# Nanobody variants against SepF

The target was the cell division protein SepF from Actinomycetes, possibly a single domain of it. The site comprised a helix face, the loop after it and an adjoining strand.

Target sequence: MIKTLRPRSYDEAIDIGHYFCEGFAVVLDLTGLAPDDALSFVDFASGLVIGREGAMERVTPGVFVLHPHPGRAPTGTARPAITSA

Starting nanobody (VHH): QVQLQESGGGLVQAGGSLRLSCTTSGFSFKVAAMSWFRQAPGEEREFVGAIGVTGMYTDYADSVKGRFTISRDNAKNTFYLQMNSLKTEDTAVYYCAALIEQLNPSGGWEYQIYWGQGTQVTVSS

Folding the sequences together gives this model.
């Protein structure tokens, strides 16, 4: 499942973590934010992704897709998984 | 190509402290986040903690909260894991990982996790 989020304050970062950890692909749209605010969300998303061995892509400036861990790649969890959203 | 090198592992008595280092190197790349994982013999690799490059995001596994601290020195491209109040249960190979933004061959932007070789930490009672 895919969840699109357009957060307006950092307090909403918990929603990103909630859906990502429940197995949703998360589309994170930061295009409405000032650069410093957007950076804070990217920092959160990046840390969440690496800690859960997920994948992340930047579709266009300010728009990211976070992919939860889809299961092991053939060589185990040491390699990133690339999945479609 | 990005390379990560851990150092600082070793033998320590329970209750003691160690500081692990992870230095990143390579051609032009953007580090989006860094993380520490560990793996004990016969077990799956487990998350220890993560930090964003800005330092605003940090997270820790419940088993290490209050005892371990991740920090960074961007001028040295180095991340640290300060481990205090060590327990025998902390014995494992510790791995540094980095989430790196790269342009993929198809022209899109992707983030990939790169791993170090690991450093052994042994906590004796």
């Amino acid at each position: 499942m895919i969840k699109t989020l357009r957060p307006r304050s950092y307090d909403e970062a918990i929603d990103i973590g909630h859906y990502f950890c429940e197995g949703f692909a998360v589309v994170l749209d930061l295009t409405g934010l000032a650069p410093d605010d957007a950076l804070s969300f990217v920092d959160f998303a990046s840390g969440l992704v690496i800690g859960r061995e997920g994948a992340m892509e930047r579709v266009t400036p300010g728009v990211f897709v976070l992919h939860p861990h889809p299961g092991r790649a053939p060589t185990g969890t040491a390699r990133p998984a690339i999945t479609s959203a | 190509q990005v390379q990560l090198q851990e150092s600082g592992g070793g033998l320590v008595q329970a209750g003691g402290s160690l500081r692990l280092s992870c230095t990143t190197s390579g051609f032009s790349f953007k580090v989006a986040a860094m993380s520490w994982f560990r793996q004990a013999p016969g077990e799956e690799r487990e998350f220890v903690g993560a930090i964003g490059v800005t330092g605003m995001y940090t997270d820790y596994a419940d088993s290490v909260k209050g005892r371990f601290t991740i920090s960074r020195d961007n001028a040295k491209n180095t991340f640290y894991l300060q481990m205090n109040s060590l327990k025998t249960e902390d014995t494992a190979v510790y791995y540094c990982a980095a989430l790196i933004e790269q342009l993929n061959p198809s022209g899109g932007w992707e983030y990939q996790i790169y791993w170090g070789q690991g450093t052994q930490v042994t906590v004796s009672s």

Numbering ran sequentially along each chain, without an antibody scheme. All structures and binding effects were computed, and none was measured.

In the starting model, the binder's CDR2 gathered around target Asp43 on the helix, while CDR1, CDR3 and framework residues covered the stretch from target Ser46 to Glu53. Binder Trp109 and Tyr111 paired backbone to backbone with the strand at target Arg58 and Met56. Each mutant was made from the incumbent, the best design so far, and compared with it. All replacements were in the binder.

## 1. Thr54Ser

Thr54Ser against the incumbent, in predicted binding: a tie. In CDR2, Thr54 had packed against target Leu39 and Asp43 and hydrogen-bonded to the latter. Serine lost Leu39 but kept a hydroxyl and the bonding to Asp43, suggesting that the methyl group was dispensable. The incumbent stayed.

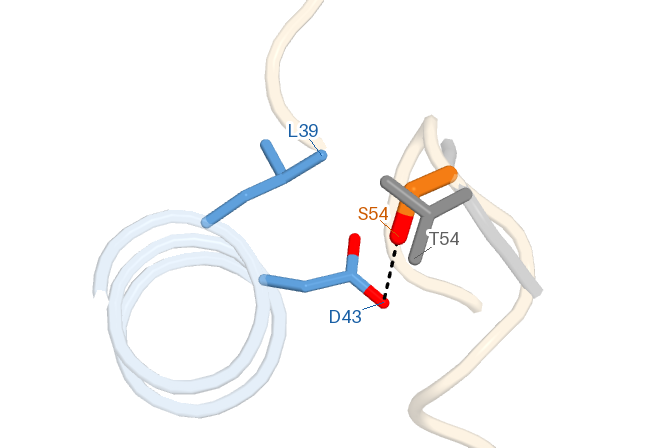
Thr54Ser beside target Leu39 and Asp43, with the old side chain gray, the new one orange and target residues blue. Each close-up shows one of several predicted models, with close polar atoms joined by dashes; the text goes by what most predictions agree on, which may be fewer bonds.

## 2. Ala98Pro

It seemed that Ala98Pro left predicted affinity lower. Either residue at this CDR3 position only grazed target Ile50, but the pose shifted. CDR2 gained contacts with target Val42 and Asp43, while binder Phe37 lost target Gly51 and binder Leu99 lost target Ser46. Proline's constrained backbone may have distorted the base of CDR3, and it was not kept.

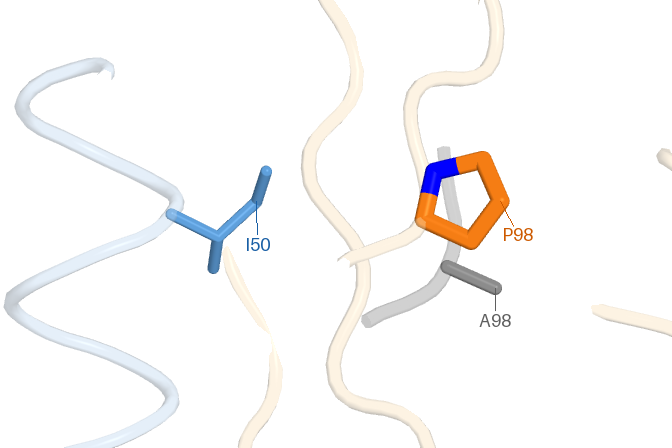
Ala98Pro beside target Ile50.

## 3. Gly55Lys + Tyr111Asn

Swapped into the incumbent, Gly55Lys + Tyr111Asn severely impaired modelled binding and was dropped. Gly55 in CDR2 had hardly reached target Asp43, whereas Tyr111 in CDR3 had lain against target Met56 and Glu57. No reliable pose emerged. Losing the aromatic ring was a plausible cause, though so was losing glycine's flexibility.

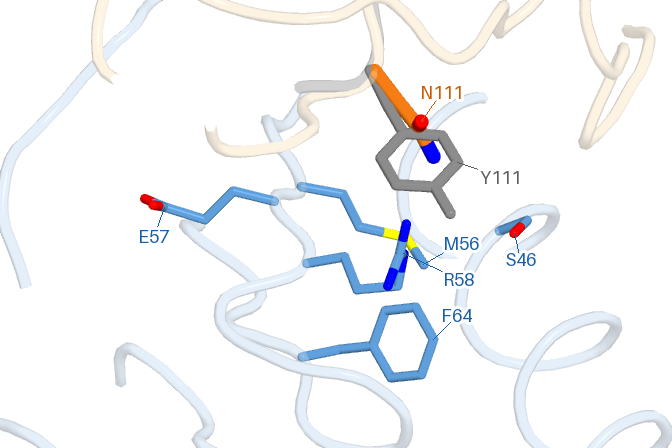
Tyr111Asn laid onto the incumbent's pose, near target Met56, Glu57 and Phe64.

## 4. Gly52Asp + Leu99Ala

Gly52Asp + Leu99Ala versus the incumbent: a large predicted advantage to the incumbent. Leu99 in CDR3 had covered target Ser46, Val49 and Ile50, and Gly52 in CDR2 had just brushed target Asp43. The mutant could not be placed with confidence. Alanine probably left a gap against the helix, and aspartate may have repelled Asp43, but their effects were not separated.

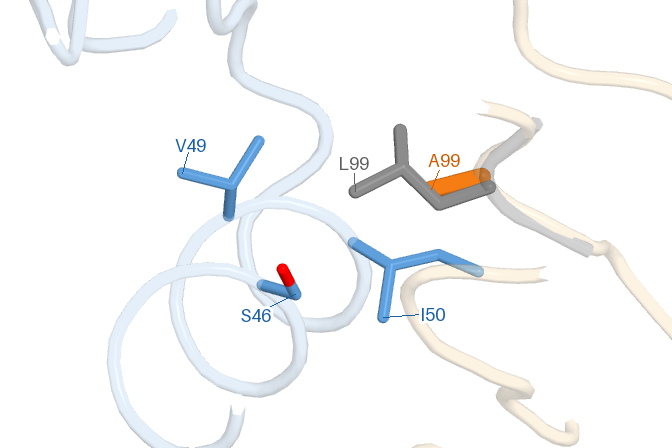
Leu99Ala laid onto the incumbent's pose, with target Ser46, Val49 and Ile50.

## 5. Ala33Gly + Tyr111Arg

Ala33Gly + Tyr111Arg appeared to leave computed affinity far lower, and the incumbent stood. Glycine removed the CDR1 methyl group that had rested on target Ser46. Arginine put a flexible, charged chain where a ring had met target Met56 and Glu57. Either could have cost packing, but there was no dependable pose to inspect.

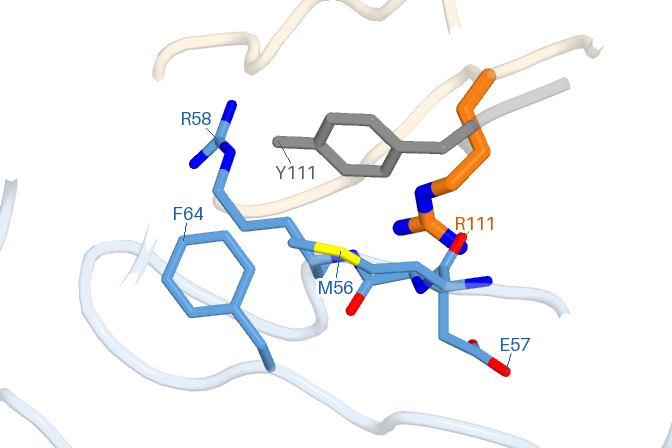
Tyr111Arg overlaid on the incumbent's pose, near target Met56, Glu57 and Arg58.

## 6. Tyr57Asp

Introduced alone, Tyr57Asp greatly weakened predicted binding and was discarded. Tyr57 in CDR2 had lain across target Asp43, Phe44 and Gly47, and the mutant found no convincing pose. A helical glycine leaves a flat patch that suits an aromatic ring. Aspartate likely failed to cover it, while bringing a negative charge close to Asp43.

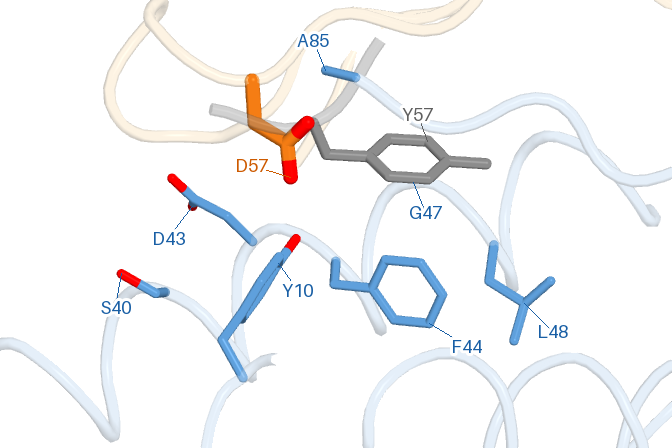
Tyr57Asp among target Asp43, Phe44, Gly47 and Leu48.

## 7. Ala50Ile + Met56Asn

Ala50Ile + Met56Asn against the incumbent: modelled binding favored the incumbent by far. In CDR2, Ala50 had sat at the edge of contact with target Gly47 and Ile50, while binder Met56 had touched target Ser40 and made a backbone hydrogen bond to Asp43. The new pose was uncertain. Crowding by isoleucine and loss of methionine packing were both possible causes.

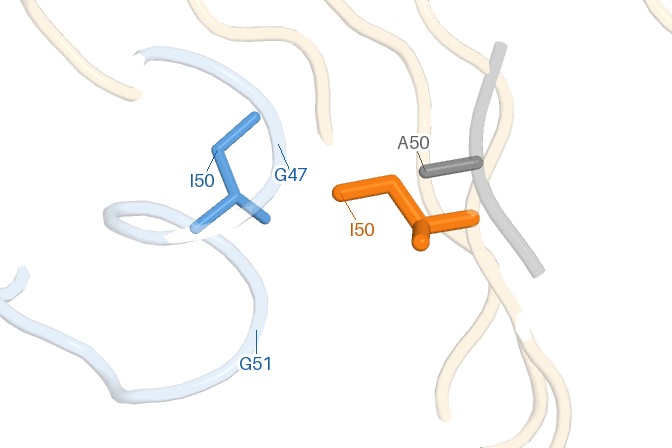
Ala50Ile facing target Gly47, Ile50 and Gly51.

## 8. Tyr57Met + Ala97Ile

Tyr57Met + Ala97Ile seemed to leave expected affinity much lower and was set aside. No trustworthy pose resulted. Methionine, though hydrophobic, lacked the flat ring that had covered target Phe44 and Gly47. Ala97, at the base of CDR3, had scarcely met target Ile50, and a branched residue there may also have disturbed the binder's own packing.

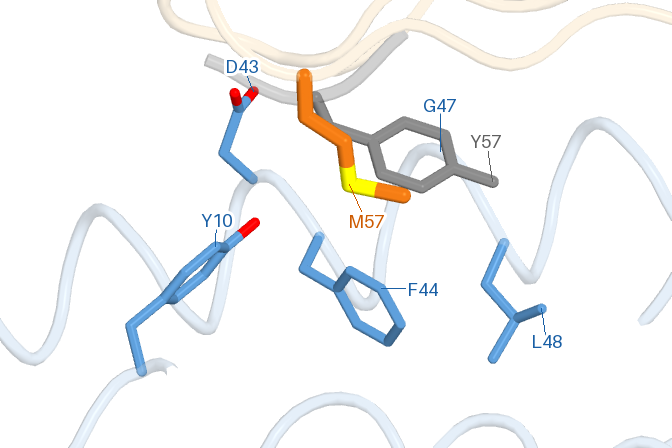
Tyr57Met laid onto the incumbent's pose, with target Asp43, Phe44 and Gly47.

## 9. Met34Asn + Glu110Val

Swapped in together, Met34Asn + Glu110Val boosted predicted binding, and this mutant became the incumbent. Before and after, position 34 in CDR1 only skimmed target Ile50, as position 110 in CDR3 did target Met56 and Glu57. The pose shifted, and binder Val53 gained packing with target Val42 and Asp43 and a backbone hydrogen bond to Ser46. Removing a negative charge near target Glu57 may have helped, but neither replacement was tested alone.

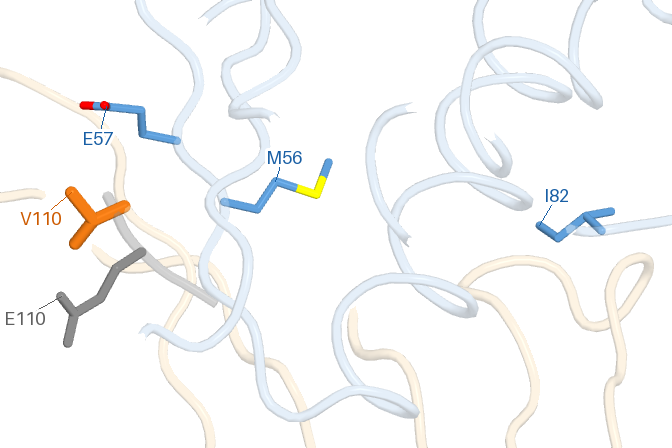
Glu110Val near target Met56, Glu57 and Ile82.

## 10. Ala33Asn

Ala33Asn versus the new incumbent, in computed binding: a large advantage to the incumbent. Ala33 in CDR1 had fitted against target Ser46, and asparagine yielded no credible pose. The space against the helix was probably too tight for a larger, polar side chain.

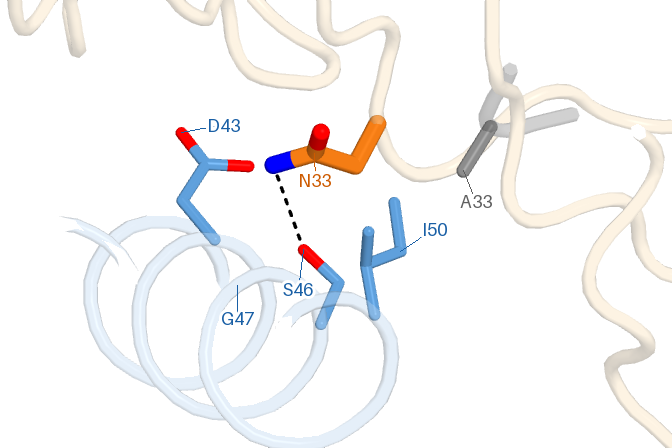
Ala33Asn facing target Ser46, Gly47 and Ile50.

## 11. Gly52Thr

It seemed that Gly52Thr left predicted affinity higher, and it was carried forward. Glycine in CDR2 had made only glancing contact with target Asp43, Ser46 and Gly47. Threonine packed against Asp43 and hydrogen-bonded to it. As the pose adjusted, binder Ala33 reached target Ile50, while binder Val53 gave up its contacts with target Val42 and Asp43. A small hydroxyl side chain apparently filled spare room and suited the nearby carboxylate.

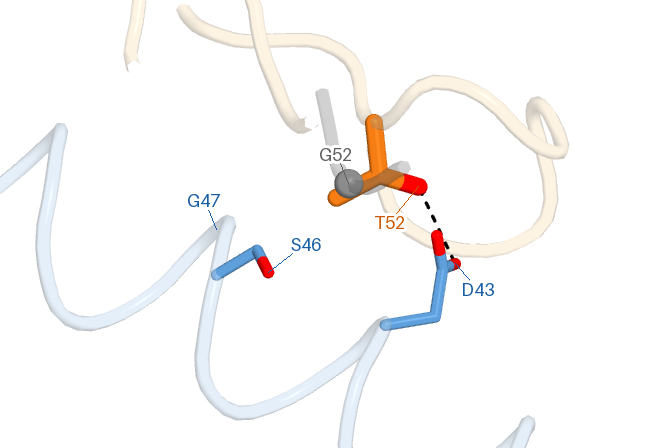
Gly52Thr beside target Asp43, Ser46 and Gly47.

## 12. Ala98Ile + Ile113Trp

Placed in the incumbent, Ala98Ile + Ile113Trp sharply impaired modelled binding and was not retained. In CDR3, Ile113 had nestled against target Ile50 and Glu53, with Ala98 at the fringe of Ile50. Both replacements added bulk and may have overfilled this region, although the pose was too uncertain to show it.

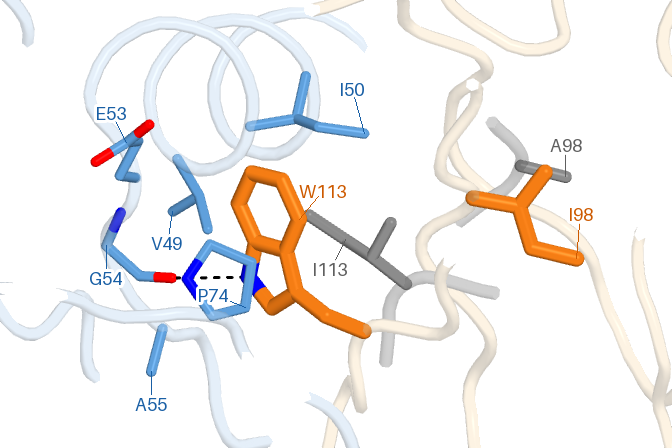
Ile113Trp and Ala98Ile around target Val49, Ile50 and Glu53.

## 13. Val110Arg + Tyr111Leu

Val110Arg + Tyr111Leu against the incumbent: a wide predicted margin for the incumbent. In CDR3, Arg110 packed against target Glu57, which valine had hardly reached. Leu111 kept the backbone hydrogen bond to target Met56 but lost tyrosine's packing with target Met56 and Phe64. This suggested that backbone pairing needed side-chain support, though arginine could have shared the blame.

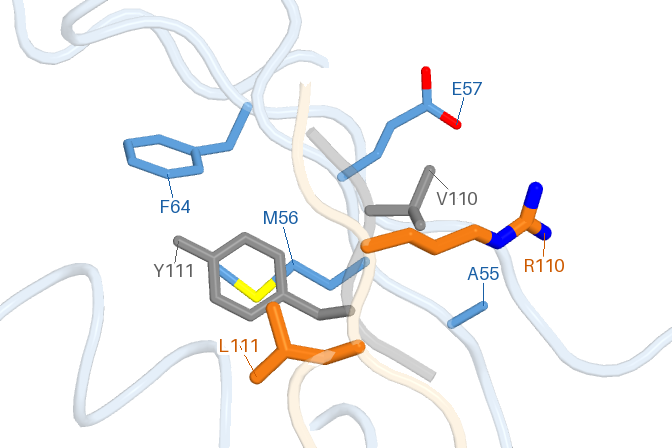
Tyr111Leu and Val110Arg beside target Met56, Glu57 and Phe64.

## 14. Met56Asn + Gly108Thr

Met56Asn + Gly108Thr appeared to raise computed affinity, making this mutant the incumbent. Binder Met56 in CDR2 had by now only brushed target Ser40 and Asp43, and asparagine brushed Asp43 alone. In CDR3, Thr108 lightly met target Glu57 and Arg58, where glycine had lacked any steady contact. Binder Thr52 gained packing with target Ser46. These small changes did not clearly explain the gain, but tolerance of Asn56 here cast suspicion on Ala50Ile in mutant 7.

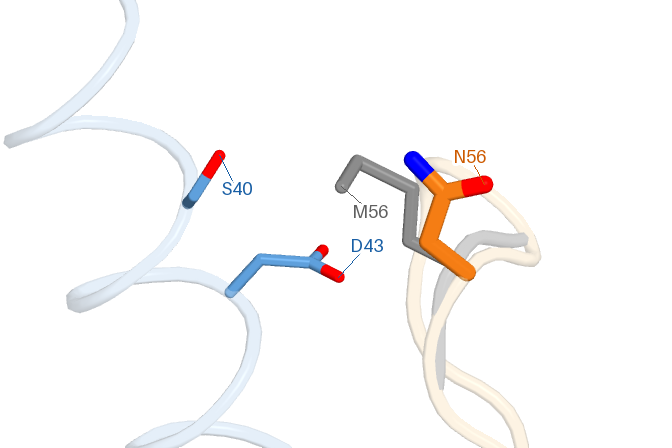
Binder Met56Asn near target Ser40 and Asp43.

## 15. Thr52Arg + Ala97Gly

Swapped into the incumbent, Thr52Arg + Ala97Gly greatly reduced expected binding and was dropped. Thr52 in CDR2 had hydrogen-bonded to target Asp43 and packed against it and Ser46. The mutant had no reliable pose. Despite its complementary charge, arginine may have been too long, while glycine at 97, marginal to target Ile50, could have loosened the base of CDR3.

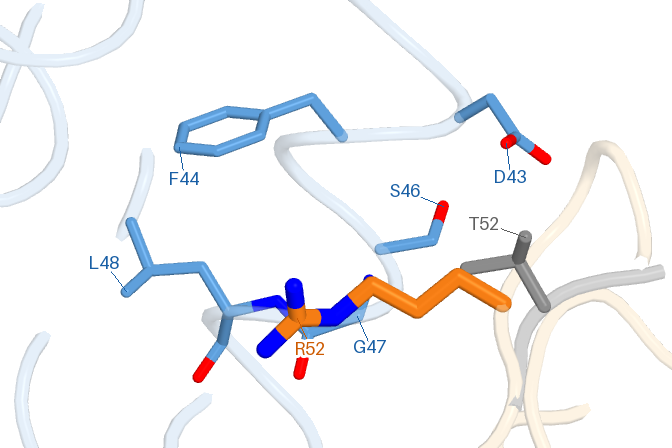
Thr52Arg overlaid on the incumbent's pose, with target Asp43, Ser46 and Gly47.

## 16. Ala33Val + Tyr111Phe

Ala33Val + Tyr111Phe versus the incumbent, in predicted binding: a large advantage to the incumbent. Val33 in CDR1 still met target Ser46 and Ile50. Phe111 in CDR3 kept tyrosine's contacts and added target Glu57. Other contacts appeared, including a salt bridge from binder Glu101 to target Arg58, but binder Thr52 lost its hydrogen bond to target Asp43 and its packing with Ser46. Valine may have displaced Thr52, though the missing tyrosine hydroxyl could also have mattered.

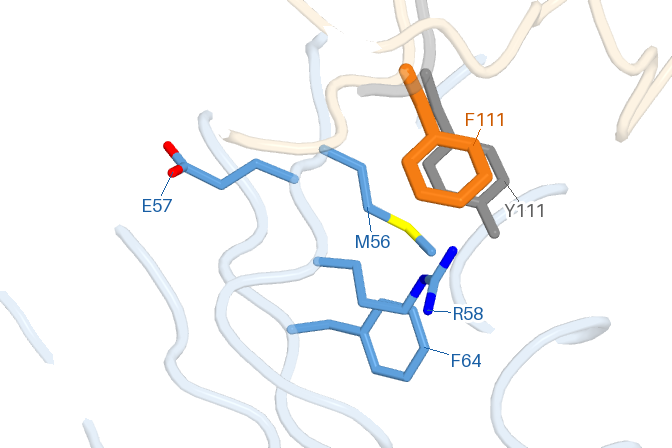
Tyr111Phe beside target Met56, Glu57, Arg58 and Phe64.

## 17. Ala50Phe + Ala97Pro

It seemed that Ala50Phe + Ala97Pro left modelled affinity far lower, so the incumbent stayed. Both alanines had grazed target Ile50, and Ala50 also target Gly47. No pose could be assigned with confidence. Phenylalanine may have wedged CDR2 away from the helix, and proline may have disrupted the backbone entering CDR3.

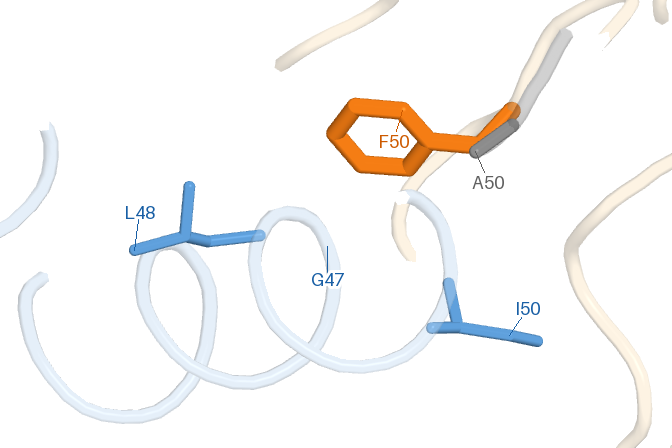
Ala50Phe laid onto the incumbent's pose, facing target Gly47, Leu48 and Ile50.

## The final design

The best design was mutant 14, carrying Met34Asn + Gly52Thr + Met56Asn + Gly108Thr + Glu110Val. It was predicted to bind far better than the start, and its interface was modelled with confidence.

Final sequence: QVQLQESGGGLVQAGGSLRLSCTTSGFSFKVAANSWFRQAPGEEREFVGAITVTGNYTDYADSVKGRFTISRDNAKNTFYLQMNSLKTEDTAVYYCAALIEQLNPSGTWVYQIYWGQGTQVTVSS

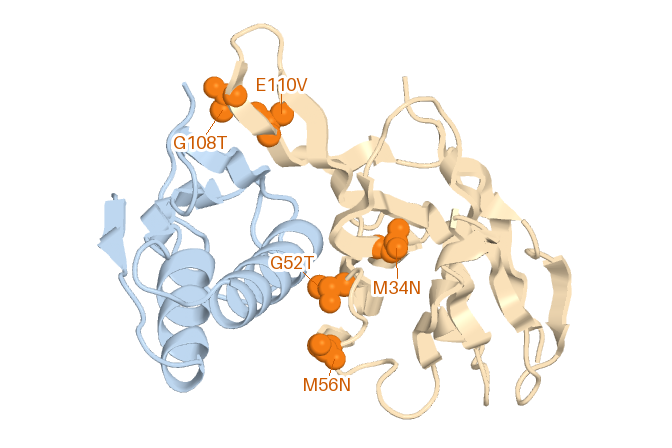
The whole final complex, with the target pale blue, the binder pale orange and side chains that differ from the start as orange spheres.

## What SepF wanted from a binder

At target Asp43, the predictions favored small hydroxyl side chains: threonine at binder position 52, the only gain traced to a single replacement, and threonine or serine at 54. Along the helix they favored binder Tyr57 over target Phe44 and Gly47, a compact Ala33 against target Ser46, and aliphatic Leu99 and Ile113 around target Ile50. Binder Ser35, Phe37, Arg45, Phe47 and Trp115, which were never varied, completed the contact with target Ile50, Gly51 and Glu53, Arg45 through a salt bridge to Glu53.

On the strand, the favored designs kept the backbone pairing of binder Trp109 and Tyr111, with the tyrosine ring ending up against target Met56 and Phe64. Every mutant that replaced Tyr111, Leu99 or Ile113 fared far worse, although each carried a second change. Room for improvement seemed to lie at the margins, where the paired replacements at binder positions 34 and 110, and at 56 and 108, were favored.

The predictions disfavored aspartate at binder position 57, asparagine at 33 and proline at 98. Less directly, the double mutants argued against added bulk at 33, 50, 98 or 113, a charged residue at 52, and replacing Ala97.